# A nanobody against the Tse2 toxin domain

The target is a Tse2 ADP-ribosyltransferase toxin domain-containing protein from Burkholderiales, possibly just one domain of it. The site spans its N-terminal helix, several strands and neighbouring loops.

Target sequence: MTNELKRIYEREGKTPRYFDDEVPCELFRGQHPDEYKAQQFLLQPHPGYTRTNQQTGQTVTRLADVKVVERNGEQFVLGCRCTSGEYRGLSTFDKPVSWFKPSWFNFSIAAGTKLPPGLAVTKDGYNRMRNATHYTIAPKDDMPLGLFLQTLKVLADQARFIGK

Starting nanobody: QVQLVESGGRLVQTGGSLRLSCAASGDIPSDMMLGWFRQAPGKEREFVAAIHLSTGSKYYADSVAGRFTISRDNAKNTVALQMNSLKPEDTAIYYCAALGEGYFQPQEIYWGQGTQVTVSS

Here is the predicted structure of the unmutated complex.
């Protein structure tokens, strides 16, 4: 599934552009109100799930926000330079998308914010449905899962609350 | 929510043809894709074909390219899969799916209940 989905969605320039020093533009990400108890931006990857409507038998699958692989008993998050090309990451946009999720809170990371070592931002392209350009926060190279999560917290501490 | 209903699966002989249909309803964003996946016994579900609802762009797995054709009927949000030159290897449960525009964006994949296609030798 992943390789075929990548083929379907690939754009011009088979290799994605990435930024590994500073956030390239102001980036926005929404957070569900139920997760905003301590007034903090969490910036954590969402696990995947599958659920089934018992009456119709129809299922819904959400892909996990990051691709995790196991190497010698340790979990790694695939980075944007991975050889398979199957990396994934945390979603952001260059505009708030509050009309899409009107009850969610928005946070921003300012242009020029220094990326913690090991992270990268990829520019993925314009999304017509959201009227905004999509960017992904991911490891630059494959990274141990625990270190990745801790590194995301460092970046999240630099975010600013925007509101609804 | 998106809801998908497939139809048309049945038993056919090698070399035969079959047309599957999928009716999509609910809150379907204009930039979604509708498509088909299949799952043979003991195998993972695999991509077959997809069509982008806004652009009409079509995509096919290498194993079916030239034999299968995906098409849409805009008036009914219906997507069809014309399957020609069927082989025993095409035997599977075929699932209609609705999926988002971008690989890197969070998305839910909505699955139909499946329709059985069996190709006898």
């Amino acid at each position: 599934m992943t390789n075929e989905l990548k083929r379907i969605y690939e754009r011009e320039g088979k290799t994605p552009r990435y930024f590994d020093d500073e956030v390239p533009c102001e980036l926005f990400r929404g957070q569900h109100p139920d997760e905003y108890k301590a007034q903090q931006f969490l910036l954590q990857p969402h696990p995947g799930y599958t659920r089934t409507n018992q009456q119709t038998g129809q299922t819904v699958t959400r892909l996990a926000d990051v691709k995790v692989v196991e190497r010698n008993g340790e979990q790694f998050v695939l980075g944007c330079r991975c050889t398979s090309g199957e990396y994934r990451g945390l979603s952001t946009f260059d505009k708030p998308v509050s009309w899409f999720k009107p009850s969610w809170f928005n946070f921003s990371i300012a242009a020029g914010t220094k990326l913690p070592p090991g992270l990268a931002v990829t520019k993925d392209g314009y999304n017509r449905m959201r009227n905004a350009t999509h960017y992904t926060i991911a490891p630059k190279d494959d990274m141990p899962l625990g270190l990745f999560l801790q590194t995301l917290k460092v970046l999240a501490d630099q975010a600013r609350f925007i509101g609804k | 929510q998106v809801q998908l209903v497939e139809s048309g699966g049945r038993l056919v002989q090698t070399g035969g043809s079959l047309r599957l249909s999928c009716a999509a309803s609910g809150d379907i964003p204009s930039d979604m894709m509708l498509g088909w996946f299949r799952q043979a016994p003991g195998k993972e579900r695999e991509f077959v074909a997809a069509i982008h609802l806004s652009t009409g762009s079509k995509y096919y797995a290498d194993s079916v390219a030239g034999r299968f054709t995906i098409s849409r009927d805009n008036a009914k949000n219906t997507v069809a899969l014309q399957m020609n030159s069927l082989k025993p290897e095409d035997t599977a449960i075929y699932y209609c799916a609705a999926l988002g525009e971008g690989y890197f964006q969070p998305q839910e994949i909505y699955w139909g209940q499946g329709t059985q296609v069996t190709v006898s030798s």

All structures and outcomes here are computed, and none comes from a binding experiment. Numbering is sequential along each chain, and every change is to the nanobody. The starting design, which the model cannot place reliably, is the first running best.

## 1. Positions 99, 103, 104 and 109

Four CDR3 changes come together: L to M at position 99, Y to S at 103, F to M at 104 and I to L at 109. The mutant comes out behind the start in the prediction. Neither design docks reliably, so contacts cannot explain the difference.

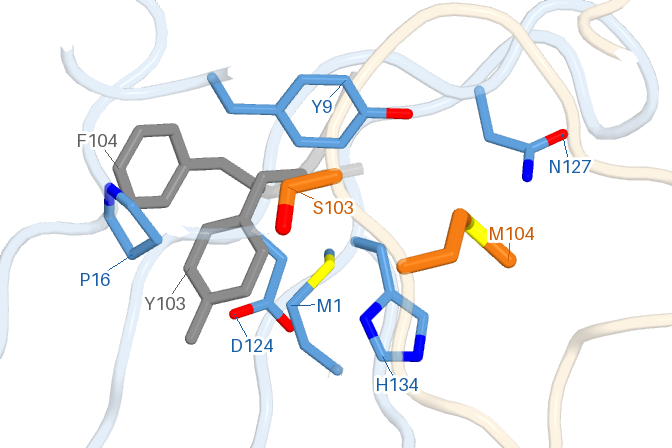
Y to S at 103 and F to M at 104, overlaid near target D124 and H134, with old side chains gray, new ones orange and target residues blue. Throughout, dashed lines are the polar contacts of just the one model drawn; the text follows the consensus of the predictions, so the two can differ.

## 2. Position 52

H to K at position 52, in CDR2, comes out ahead in the prediction and becomes the running best. The nanobody now settles on the target, but the lysine makes no lasting contact, leaving the gain unexplained.

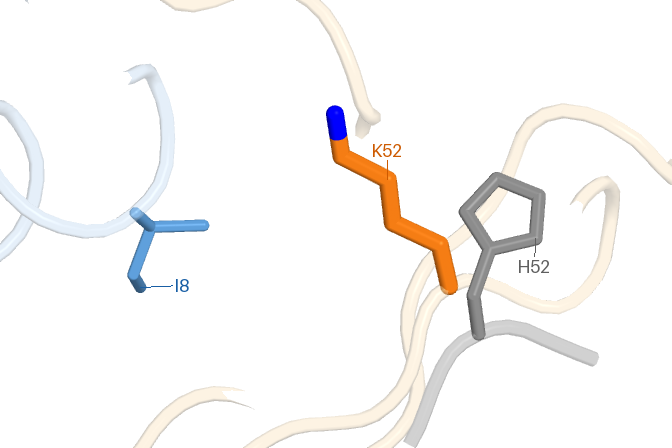
H to K at 52, with target I8.

## 3. Position 105

With Q to R at position 105, in CDR3, the mutant falls behind. The glutamine only grazes target R88 and H134, yet replacing it makes the whole pose uncertain. A long cation may not fit the loop as it stands.

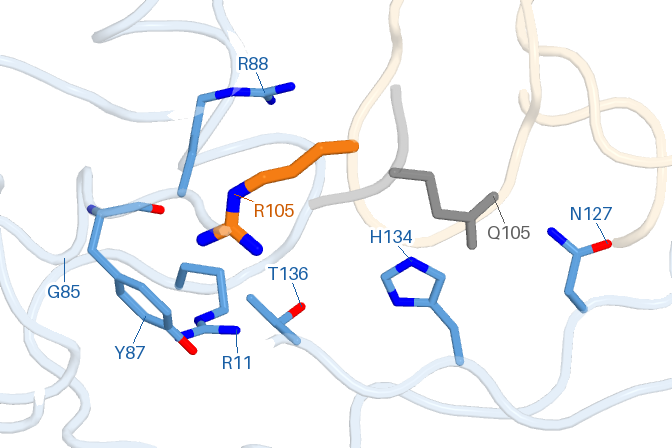
Q to R at 105, laid onto the earlier pose near target R88 and H134.

## 4. Positions 52, 59, 106 and 110

This mutant combines K to E at position 52, Y to Q at 59, P to V at 106 and Y to R at 110. It trails in the prediction. The valine reaches target L63, but the glutamine scarcely meets target I8, where the tyrosine rested. Nanobody D62 also loses its salt bridge to target R7. No single change can be blamed.

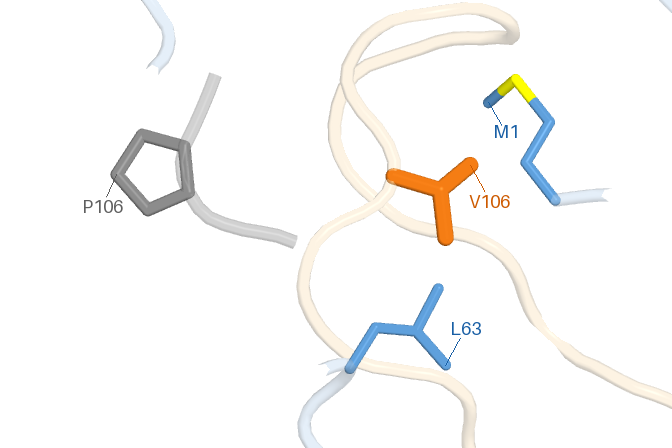
P to V at 106, overlaid near target M1 and L63.

## 5. Position 108

E to D at position 108, in CDR3, comes out far behind. The glutamate forms a salt bridge with target R51, hydrogen-bonds to Y49 and lies against V60 and R62. Aspartate keeps the charge but leaves no dependable pose, suggesting that reach matters.

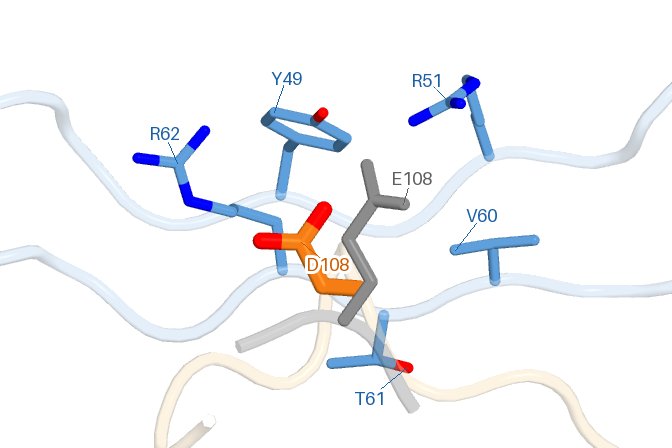
E to D at 108, laid onto the earlier pose near target Y49 and R51.

## 6. Position 104

F to I at position 104 comes out about level, and the running best stays. Isoleucine keeps the ring's contacts with target Y87 and R88 but gives up R11, D124 and T136. New hydrogen bonds from nanobody E101 and Y103 to target N127 may compensate.

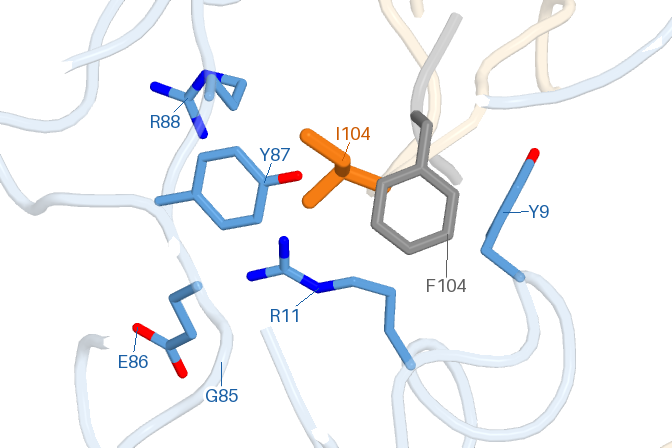
F to I at 104, overlaid near target R11, Y87 and R88.

## 7. Positions 101, 104, 105 and 106

The changes are E to M at position 101, F to G at 104, Q to R at 105 and P to I at 106. The prediction puts this mutant ahead, and all four carry forward.

The pose shifts. Nanobody R105 takes over much of the surface F104 covered, forming a salt bridge with target D124 and hydrogen bonds to Y87 and T136. Nanobody I106 nestles against target Y9 and L63, while M101 brushes target I8. Since arginine alone fell behind, removing the neighbouring ring may make room for it, though the changes share the credit.

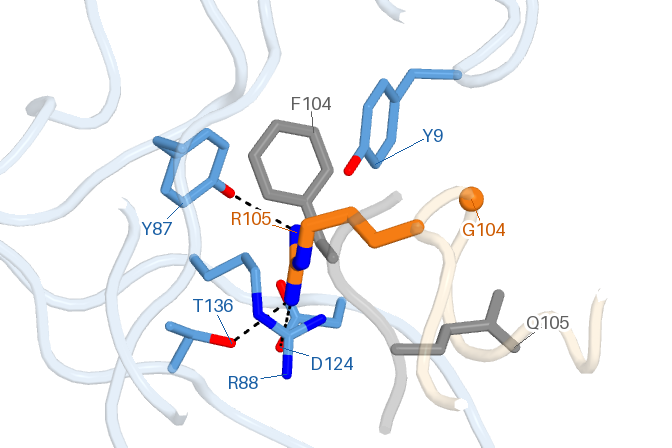
Q to R at 105 and F to G at 104, overlaid near target Y87, D124 and T136.

## 8. Position 104

G to Y at position 104 puts the mutant behind. Glycine hardly meets the target, whereas tyrosine lies against target D124 and H134. However, nanobody Y103 loses target D124, and I106 loses target L63. In this version of the loop, a ring seems to displace its neighbours.

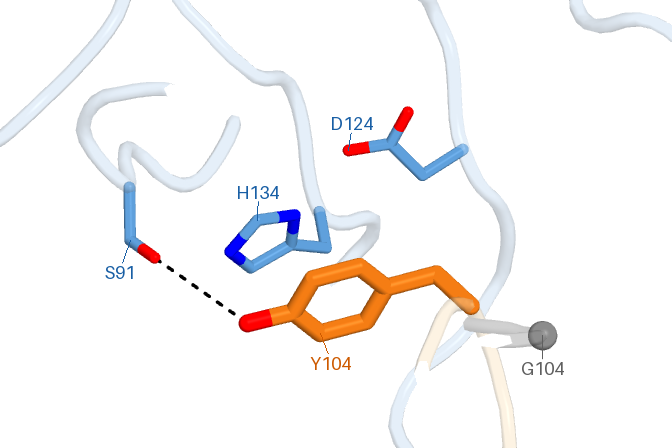
G to Y at 104, with target D124 and H134.

## 9. Position 103

The prediction places Y to E at position 103 behind the running best. Tyrosine rests against target D124, N127 and H134 and hydrogen-bonds to N127. Glutamate instead meets target S91 and F93 and pairs with R130. That salt bridge apparently does not repay the lost contacts.

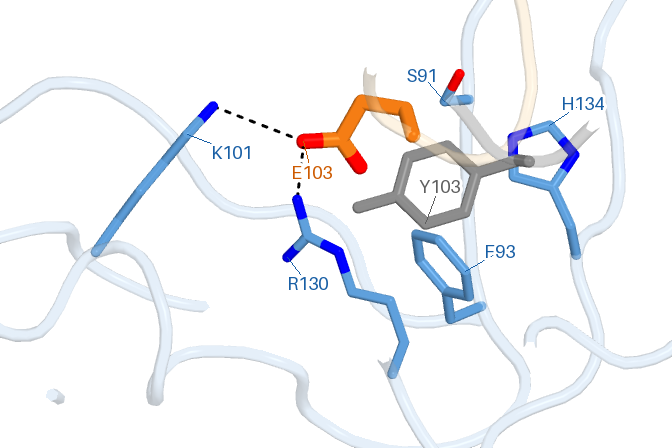
Y to E at 103, overlaid near target F93, R130 and H134.

## 10. Position 105

R to N at position 105 lands far behind. Short, neutral asparagine touches only target R88, giving up the salt bridge to D124 and the hydrogen bonds to Y87 and T136. Arginine's length and charge both appear useful in this pose.

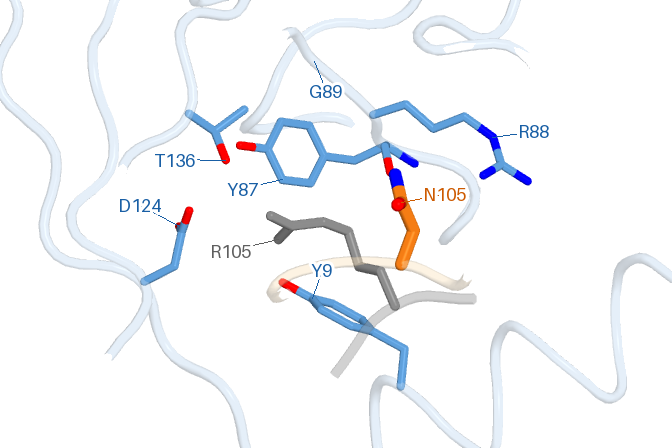
R to N at 105, with target Y87, R88, D124 and T136.

## 11. Position 106

With I to W at position 106, the mutant comes out far behind. Tryptophan still meets target Y9 but loses L63. Nanobody R105 also loses its salt bridge, and Y103 its hydrogen bond to target N127. The bulky ring probably pushes the loop out of place.

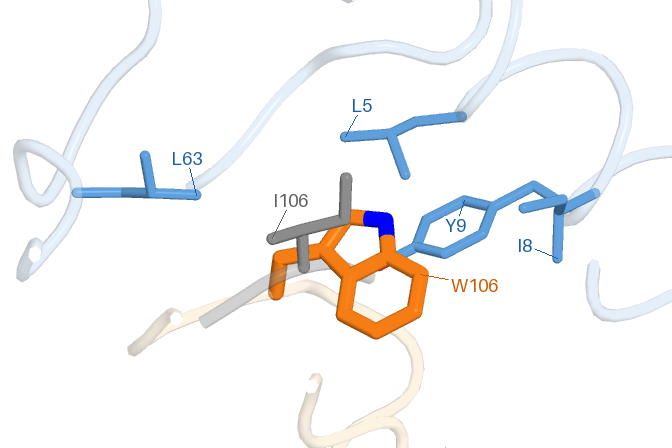
I to W at 106, with target Y9 and L63.

## 12. Position 99

L to F at position 99 moves ahead in the prediction and becomes the running best. Leucine only skims target I8, while phenylalanine sits against it, plausibly filling a hydrophobic gap. Nanobody M33 and K52 gain contact with target E12, and M101 with target Y9.

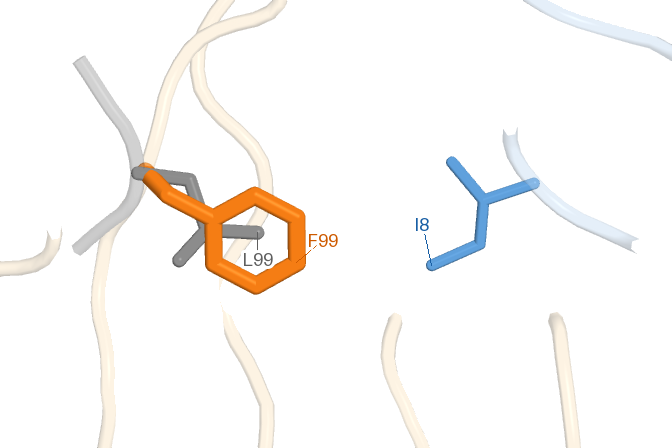
L to F at 99, with target I8.

## 13. Position 106

I to V at position 106 comes out far behind. Isoleucine now lies among target L5, Y9 and L63, but valine, one carbon smaller, holds no persistent contact. Nanobody M33 and M101 also lose target E12. Together with the tryptophan result, this suggests a narrow size preference.

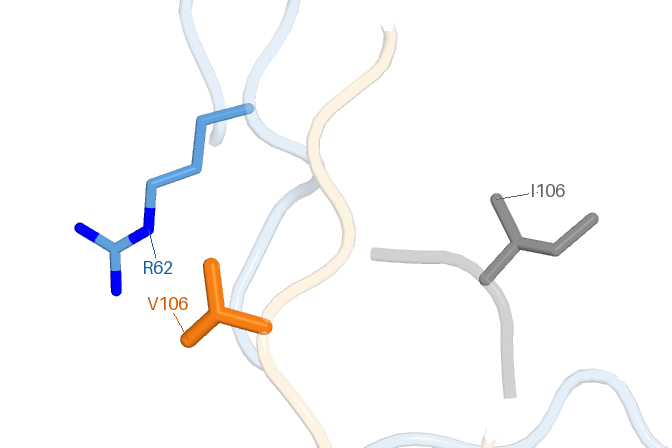
I to V at 106, overlaid near target R62.

## 14. Positions 57, 101, 103 and 107

This mutant carries S to R at position 57, M to F at 101, Y to F at 103 and Q to Y at 107. The prediction leaves it far behind. The new arginine pairs with target E12 but sits close to the like-charged R11. Without its hydroxyl, residue 103 no longer bonds to target N127, and nanobody F99 loses target I8. Residues 101 and 107 keep their partners, and the cause is not isolated.

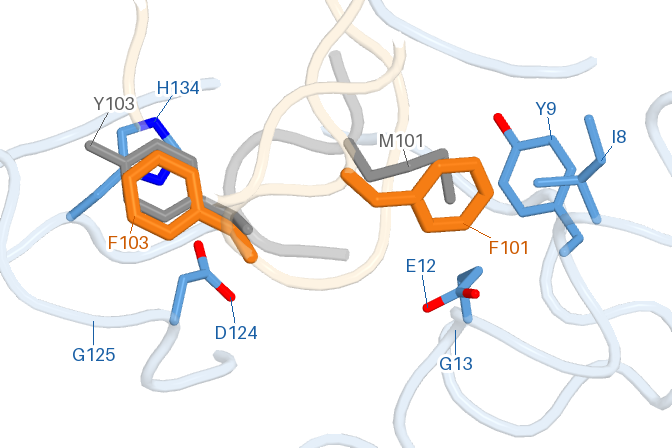
Y to F at 103 and M to F at 101, with target I8, Y9, E12 and D124.

## 15. Positions 52, 57, 105 and 110

K to N at position 52, S to E at 57, R to F at 105 and Y to Q at 110 together come out far behind. The glutamate gains a salt bridge to target R11, but those from residue 52 to target E12 and from 105 to target D124 disappear. Phenylalanine meets only target H134. Losing arginine's polar network probably contributes, though the changes cannot be separated.

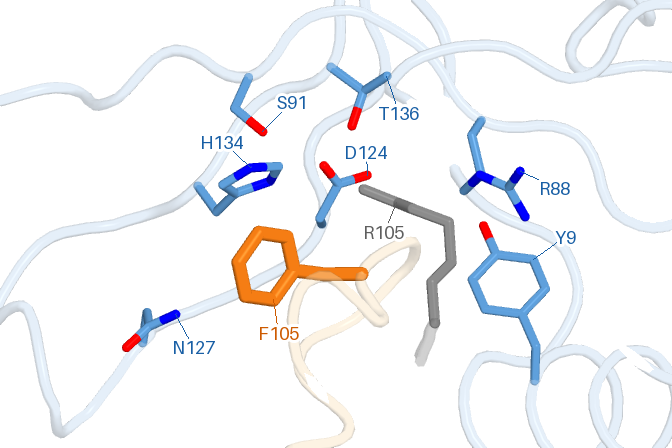
R to F at 105, with target D124, H134 and T136.

## 16. Positions 99, 103, 106 and 109

The changes are F to Y at position 99, Y to E at 103, I to L at 106 and I to P at 109. The mutant falls far behind, with no reliable placement. Proline lacks an amide hydrogen, which could disrupt backbone pairing with target T61, but all four changes alter interface residues.

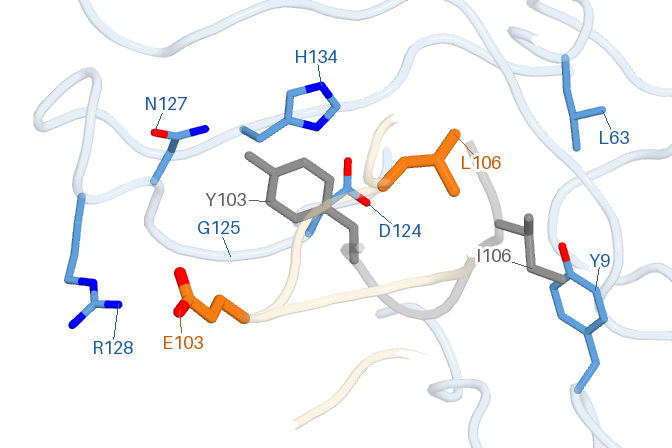
I to L at 106 and Y to E at 103, laid onto the earlier pose near target Y9, L63 and N127.

## What this target wants from a binder

The overall best is mutant 12, carrying K52, F99, M101, G104, R105 and I106. It comes out far ahead of the start in the prediction, with moderate confidence in its interface.

Final nanobody: QVQLVESGGRLVQTGGSLRLSCAASGDIPSDMMLGWFRQAPGKEREFVAAIKLSTGSKYYADSVAGRFTISRDNAKNTVALQMNSLKPEDTAIYYCAAFGMGYGRIQEIYWGQGTQVTVSS

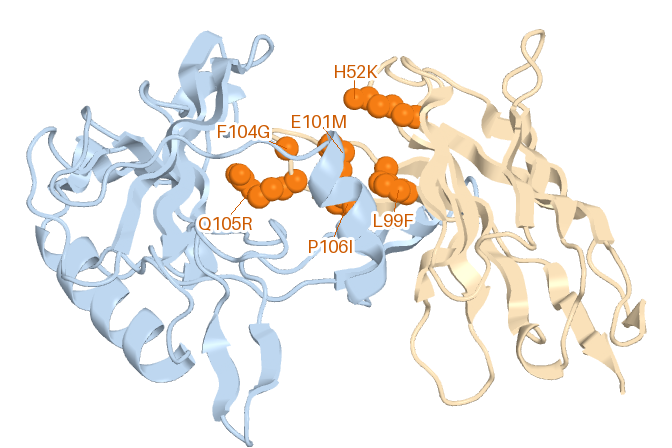
The final complex, target pale blue and nanobody pale orange, with changed side chains as orange spheres.

The predictions favor hydrophobic cover for the target's L5, I8 and Y9, supplied by nanobody F47, F99, M101 and I106. Along the same helix, nanobody K52 and Y59 engage target E12, and D62 pairs with target R7.

In CDR3, they favor arginine at 105 to reach target D124, Y87 and T136, with glycine beside it at 104 and tyrosine at 103 to bond to target N127. Nanobody residues 107, 109 and 111 form backbone hydrogen bonds along target residues 58 to 63. Glutamate is preferred at 108, although the salt bridge seen earlier is absent from the final model.

The predictions argue against shortening 105 or 108, enlarging or shrinking I106, placing an acid at 103, or restoring a ring beside R105. New salt bridges do not ensure better predicted binding when established contacts are lost.